Engineer: The target is a bacterial pyridoxamine 5'-phosphate oxidase N-terminal domain-containing protein: MTDIHAKALSLLNERFGKDSLISLATLDGKRPSVRIVNSYYENGSFYTITYSQSNKIKEIHNNPEVALCGEWFSGHGFAEDLGYILDSKNMNLMSKLTDVFSSWYHNGHIDETDPNTCLLQIKLTDCVLFSNGTKYEIDF

The starting binder is a nanobody: EVQLVESGGGLVQPGRSLTLSCAASGFTVSDRVMGWYRQAPGKQRELVAAIGSLSTYYADSVKGRFTISRDNAKNSIYLQMNSLRPEDTALYYCAAMFSKGTFPYWGQGTQVTVSS

Structure prediction before any mutation:
Amino acid sequence: MTDIHAKALSLLNERFGKDSLISLATLDGKRPSVRIVNSYYENGSFYTITYSQSNKIKEIHNNPEVALCGEWFSGHGFAEDLGYILDSKNMNLMSKLTDVFSSWYHNGHIDETDPNTCLLQIKLTDCVLFSNGTKYEIDF
Amino acid sequence: EVQLVESGGGLVQPGRSLTLSCAASGFTVSDRVMGWYRQAPGKQRELVAAIGSLSTYYADSVKGRFTISRDNAKNSIYLQMNSLRPEDTALYYCAAMFSKGTFPYWGQGTQVTVSS
Repeated sequence: MTDIHAKALSLLNERFGKDSLISLATLDGKRPSVRIVNSYYENGSFYTITYSQSNKIKEIHNNPEVALCGEWFSGHGFAEDLGYILDSKNMNLMSKLTDVFSSWYHNGHIDETDPNTCLLQIKLTDCVLFSNGTKYEIDF
Repeated sequence: EVQLVESGGGLVQPGRSLTLSCAASGFTVSDRVMGWYRQAPGKQRELVAAIGSLSTYYADSVKGRFTISRDNAKNSIYLQMNSLRPEDTALYYCAAMFSKGTFPYWGQGTQVTVSS
């Protein structure tokens, strides 16, 4: 039990503790909306850099419940808009994320001086992942 | 080694002006976003202004009164602070935003006190 749980957390870190594409589902009223985002997983949360006036952020402000899907992985969580990437509270995490996302972060698509460039945290509540035919279920 | 050295702080009367300077070494200021932050006693550090390659940012509380600029020949950034108010009293920090895999670099700060 504890060994299986530890293996599941290790797999989660190995798969998503880097720049990874995930599908992020949000609620537009009762209707789900989904899009792919670049993300980084650490300590029960996925992080992505996005735009504060995007549909996903507007939907999260109205209802923070989200779902995630990725490589042999699905999960549920709550999303929190952490605000402008240059806010002093975000500086340590942003230093890590700019390294993680280094293949695209500096290519001109991110305007760091636009206060609408924001950091999104998705705190997992539960997830399922598969590895070598084994199903792992994780509650956070 | 990256170093940021702020200067130009001091005691001034409300309505007056100050110019803060930040001399950078160990990197080129034009290669990254540079910023000025401030922290008043008992408050969180807040972003005041930032300058990138094509654009600038100003906090609403200083917009129209403060101007960030860059002098590439001196590898320095500046904060021109006009129409100073008592609420601008704070320790002002120069910051260099991200080089890959590094923490933001901070100067030691320069004190600005606006009081009659």

Where do they meet?

Analyst: The site spans helical target residues from Ser88 to Asp99 and loop residues at Tyr84, Leu86 and between His106 and Pro115. The binder's CDR3 lies mainly against the helical part, its framework meets target Tyr84, Leu86 and Ser88, and CDR1 and CDR2 gather around target Thr113. Numbering is sequential along each chain and follows no antibody scheme. All structures here are predicted, and each binding outcome is computed from them rather than measured.

Engineer: What does Tyr57→Trp in CDR2 do?

Analyst: Predicted affinity is far lower. Binder Tyr57 rests against target Tyr84, Thr113 and Pro115, and the larger indole may not fit among them. That is an inference, since the variant cannot be placed reliably.

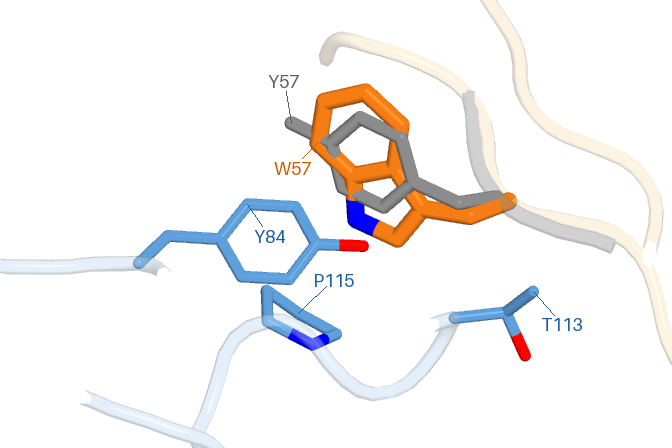
Tyr57→Trp laid onto the baseline pose, with the old side chain gray, the new one orange, and target Tyr84, Thr113 and Pro115 blue. The close-ups each come from a single predicted structure, whose polar contacts are dashed; the text counts only contacts that most of the models share.

Engineer: And Tyr57→Ile together with Pro104→Met in CDR3?

Analyst: The pair is predicted to bind much worse than the start. It replaces both the aromatic ring beside target Tyr84 and the proline against target Met91. No dependable pose emerges, and this variant alone cannot apportion the blame.

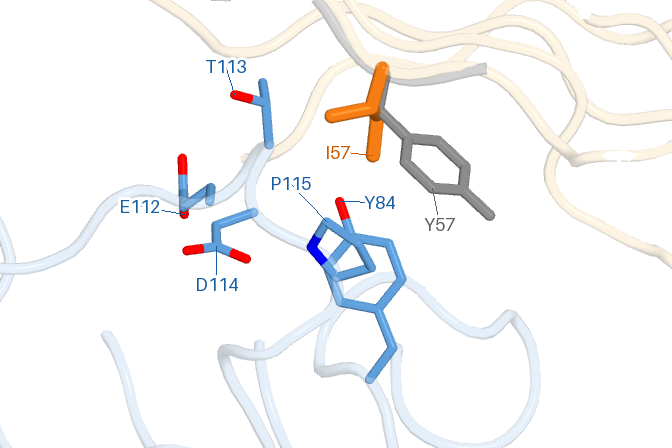
Tyr57→Ile overlaid on the baseline pose, near target Tyr84, Thr113 and Pro115.

Engineer: What about Pro104→Met alone?

Analyst: It is predicted to be severely damaging, even with binder Tyr57 intact. The new contacts are uncertain. Proline restricts the backbone, so besides touching target Met91 it may hold the end of CDR3 in shape.

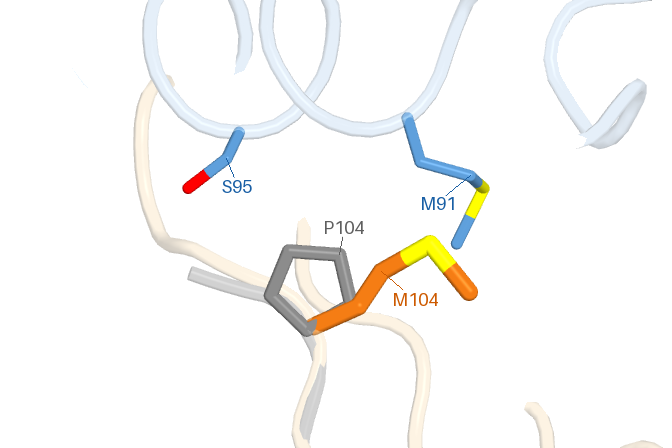
Pro104→Met placed on the baseline pose beside target Met91 and Ser95.

Engineer: How does Phe98→Leu in CDR3 fare?

Analyst: The modelled interface deteriorates. Phenylalanine spreads across target Leu86, Met91, Met94, Ser95 and Thr98, whereas leucine only grazes the last two, apparently leaving the hydrophobic patch poorly covered. Binder Lys100 also loses contact with target Ser102.

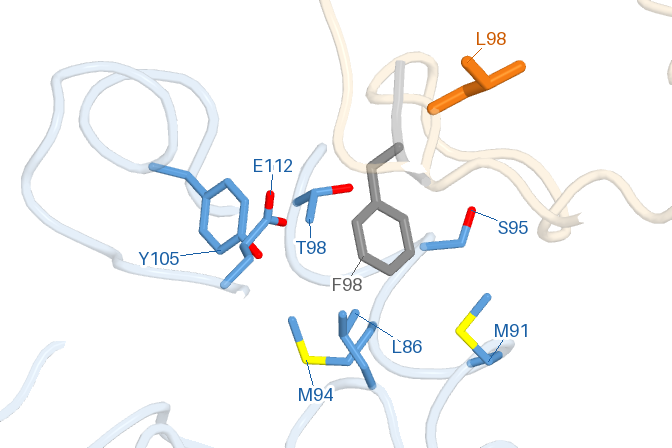
Phe98→Leu facing target Leu86, Met91, Met94, Ser95 and Thr98.

Engineer: And Gly101→Arg, further along that loop?

Analyst: That variant is far inferior by the score. Glycine lightly touches target Asp99, so a salt bridge might seem within reach, but the arginine variant has no trustworthy pose. The loop may need glycine's small size or backbone freedom.

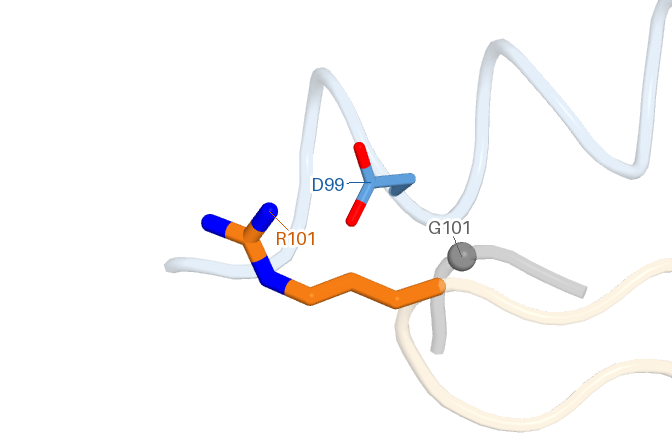
Gly101→Arg with target Asp99.

Engineer: What happens with Phe98→Pro?

Analyst: Predicted affinity is higher, and this becomes the baseline. Proline keeps target Met91, Met94 and Ser95 but gives up Leu86 and Thr98. Binder Lys100 and Trp106 also lose target Ser102 and Met91, respectively. In exchange, binder Gly101 gains backbone hydrogen bonds to target Ser95 and Thr98. Since leucine also shrinks this side chain and does not help, the benefit plausibly comes from how proline shapes the loop.

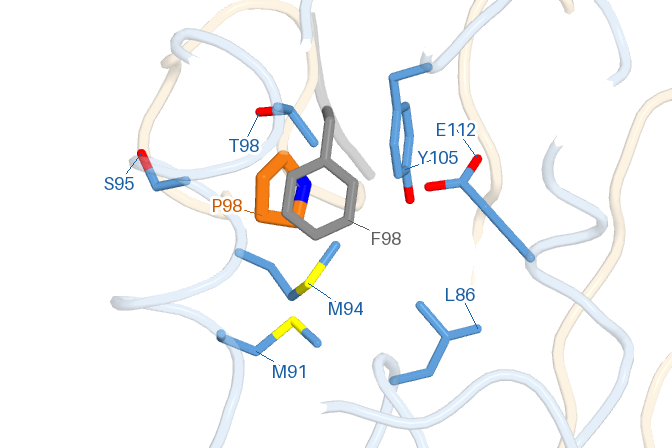
Phe98→Pro facing target Leu86, Met91, Met94, Ser95 and Thr98.

Engineer: On that baseline, what does Ser55→Gln in CDR2 give?

Analyst: It is predicted to bind worse. Serine hydrogen-bonds to target Thr113, while glutamine merely brushes that residue and Asp111. Its longer side chain probably carries the polar group out of position.

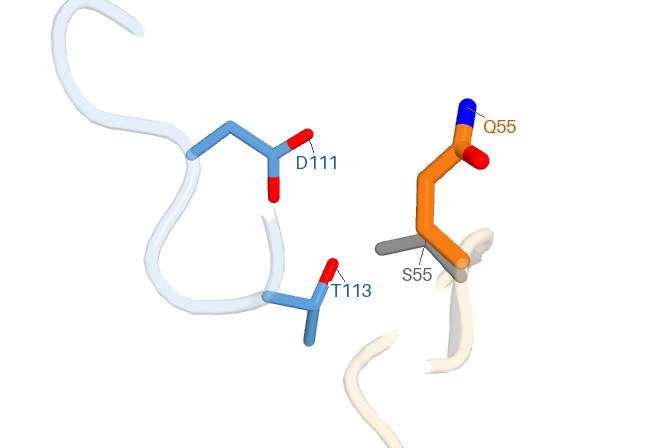
Ser55→Gln beside target Asp111 and Thr113.

Engineer: How about Pro104→Leu?

Analyst: Predicted affinity is lower. Leucine still meets target Met91, but binder Pro98 trades target Met91 and Met94 for Thr98, and binder Gly101 loses its bond to target Ser95. Like the methionine result, this suggests that hydrophobicity cannot replace proline's hold on the loop.

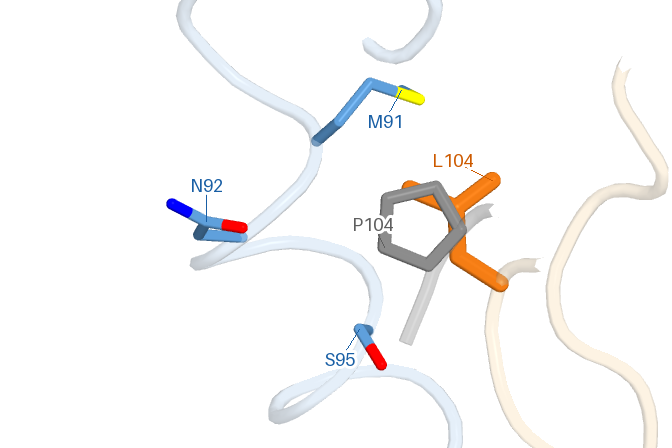
Pro104→Leu near target Met91, Asn92 and Ser95.

Engineer: What comes of Gly52→Asn in CDR2?

Analyst: It is predicted to be tolerated, with no clear gain, and is not carried forward. Where glycine hardly reaches target Thr113, asparagine lies against it and hydrogen-bonds to target Glu112. The contacts do not explain why this brings no benefit.

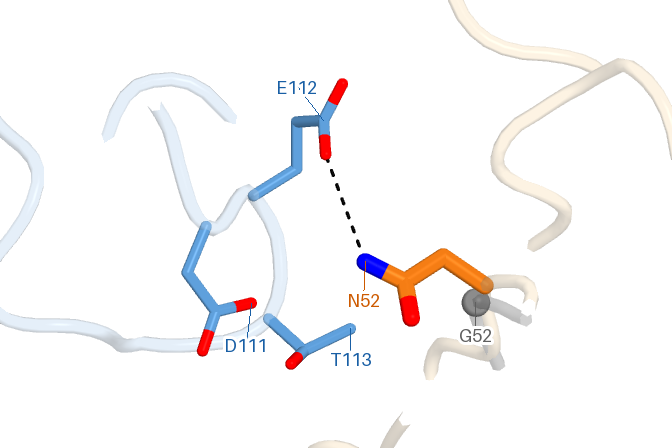
Gly52→Asn with target Asp111, Glu112 and Thr113.

Engineer: And Gly52→Asp combined with its neighbour Ile51→Val?

Analyst: The modelled interface deteriorates sharply. Both original residues only skim target Thr113, and the variant's placement is unreliable. Aspartate could be repelled by target Asp111 and Glu112, which would fit the tolerance of neutral asparagine, but the valine's share is unknown.

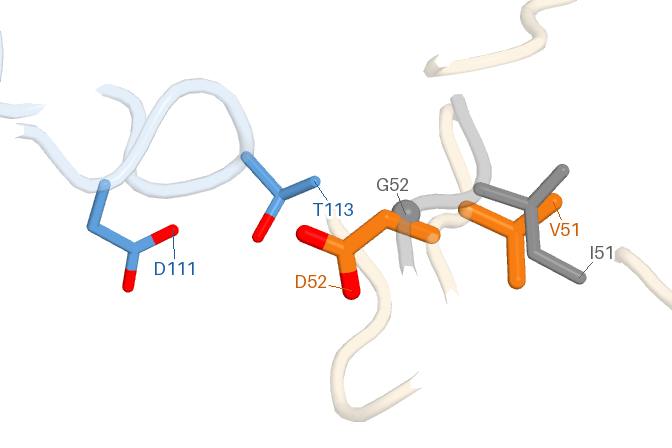
Gly52→Asp and Ile51→Val near target Asp111 and Thr113.

Engineer: What about Leu54→Lys with Ser55→Gly, also in CDR2?

Analyst: Together they are predicted to be advantageous, and both join Pro98 in the baseline. Leucine has no consistent partner, whereas lysine hydrogen-bonds to the backbone of target Gly108 and lies against Gly108 and Asp111. Glycine gives up serine's bond to target Thr113, and binder Arg45 loses its packing against target Ser88. A positive charge should suit this acidic loop, and glycine may help it get there, but neither mutation is assessed alone.

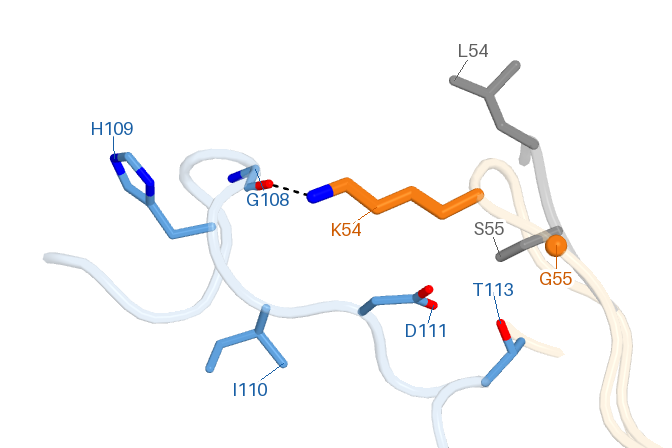
Leu54→Lys and Ser55→Gly alongside target Gly108, His109, Ile110, Asp111 and Thr113.

Engineer: How does Ser99→Pro in CDR3 compare?

Analyst: It is inferior by the score. Serine makes only glancing contact with target Thr98 and His106, while proline sits against His106 and forms a backbone hydrogen bond to it. Binder Phe103 gains a backbone bond to target Ser95, and binder Tyr37 and Trp106 reach target Met91. However, binder Pro98 loses target Met91, Met94 and Ser95, which seems to outweigh those gains.

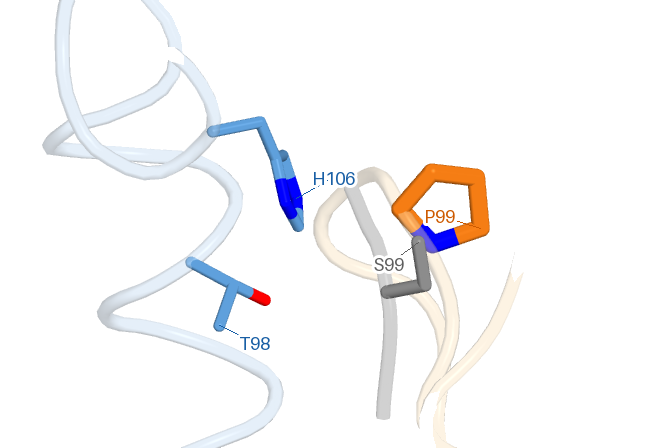
Ser99→Pro with target Thr98 and His106.

Engineer: And Phe103→Gly in the same loop?

Analyst: The modelled interface improves, so the baseline takes this mutation too. Phenylalanine scarcely engages target Asn92 and Ser95. Glycine makes a backbone hydrogen bond to Ser95, replacing the one from binder Thr102, and binder Val33 gains packing against target Thr113. Shedding an underused ring may let the backbone settle against the helix.

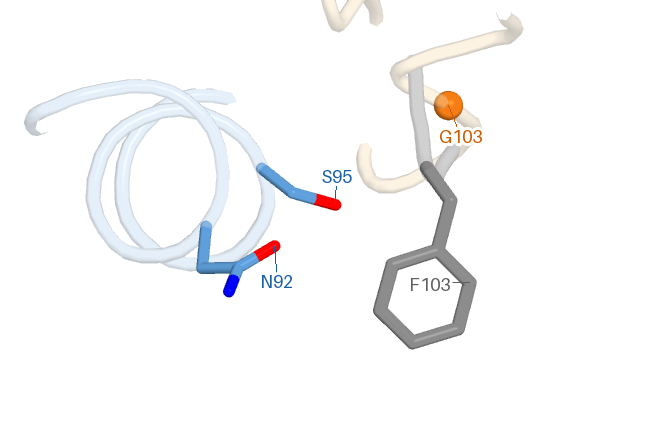
Phe103→Gly beside target Asn92 and Ser95.

Engineer: What is the effect of Thr56→Tyr in CDR2?

Analyst: Predicted affinity is about the same, and threonine stays. Either residue only brushes target Thr113, so the ring appears to find nothing extra to hold.

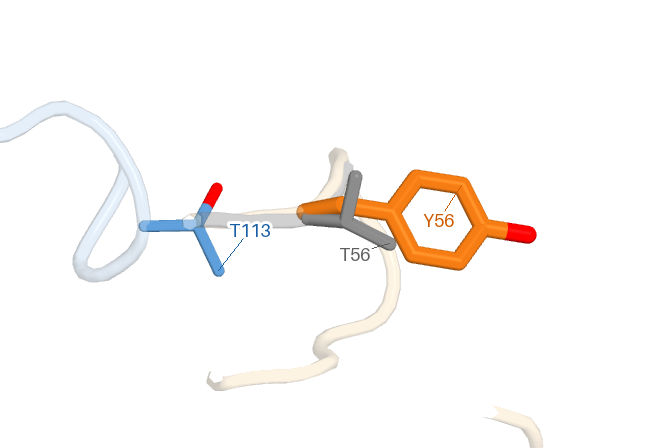
Thr56→Tyr near target Thr113.

Engineer: And Ala50→Thr, at the start of CDR2?

Analyst: This variant is predicted to bind worse. Alanine lightly touches target Leu86 and Thr113, and threonine adds only a faint contact with Tyr84. Meanwhile binder Leu47 loses target Leu86, and binder Tyr57 loses target Thr113. The branched side chain may crowd its neighbours out of place.

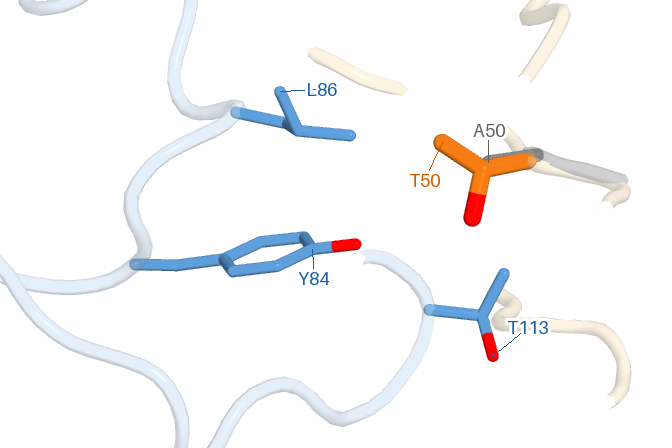
Ala50→Thr with target Tyr84, Leu86 and Thr113.

Engineer: What does Gly55→Asn do?

Analyst: It is roughly level by the score, so glycine remains. Glycine just grazes target Thr113, while asparagine hydrogen-bonds to target Asp111. Binder Lys54, though, loses its contact with Asp111 and its bond to target Gly108, so gain and loss may cancel.

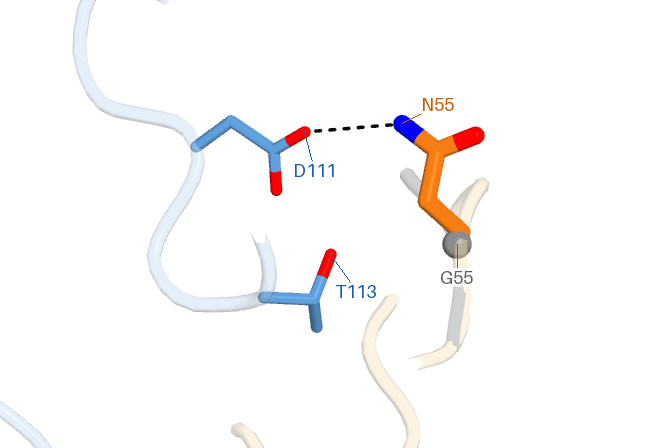
Gly55→Asn beside target Asp111 and Thr113.

Engineer: Which design comes out best overall?

Analyst: The one carrying Leu54→Lys, Ser55→Gly, Phe98→Pro and Phe103→Gly. Its predicted affinity is far higher than that of the start, and its interface is modelled with confidence. Its sequence is: EVQLVESGGGLVQPGRSLTLSCAASGFTVSDRVMGWYRQAPGKQRELVAAIGSKGTYYADSVKGRFTISRDNAKNSIYLQMNSLRPEDTALYYCAAMPSKGTGPYWGQGTQVTVSS

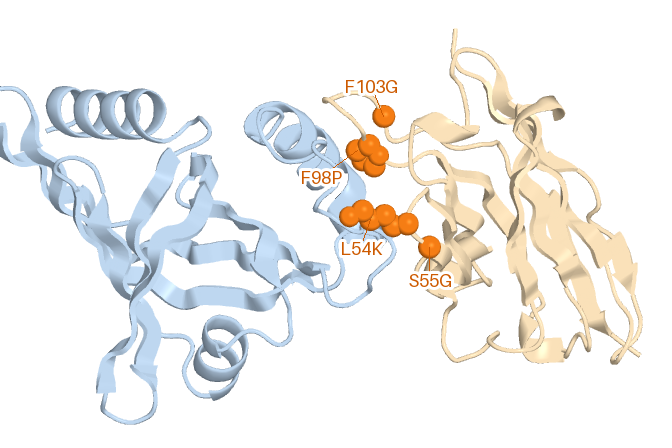
The whole final complex, with the target pale blue, the binder pale orange and the side chains that differ from the start as orange spheres.

Engineer: So what does this target want from a binder?

Analyst: Along the helical part, the predictions favor a CDR3 that combines hydrophobic packing with backbone hydrogen bonds. Binder Met97, Pro98 and Pro104 surround target Met91, while the backbones of binder Lys100, Gly101 and Gly103 between them bond to target Ser95, Thr98 and His106. Proline at binder positions 98 and 104 and glycine at 101 and 103 appear to support that shape.

At the target's loops, they favor binder Tyr57 against target Tyr84, Thr113 and Pro115, and a positive Lys54 near target Gly108 and Asp111, paired with glycine at 55, where asparagine does about as well. Binder Val33 meets target Glu112 and Thr113, and framework Tyr37, Arg45 and Leu47 hold the target stretch from Tyr84 to Ser88, though no variant probes those four.

The predictions argue against replacing binder Tyr57 or Pro104, adding bulk at 50 or 101, and possibly placing an acid at 52. They also give little reward for a new contact that displaces an established one.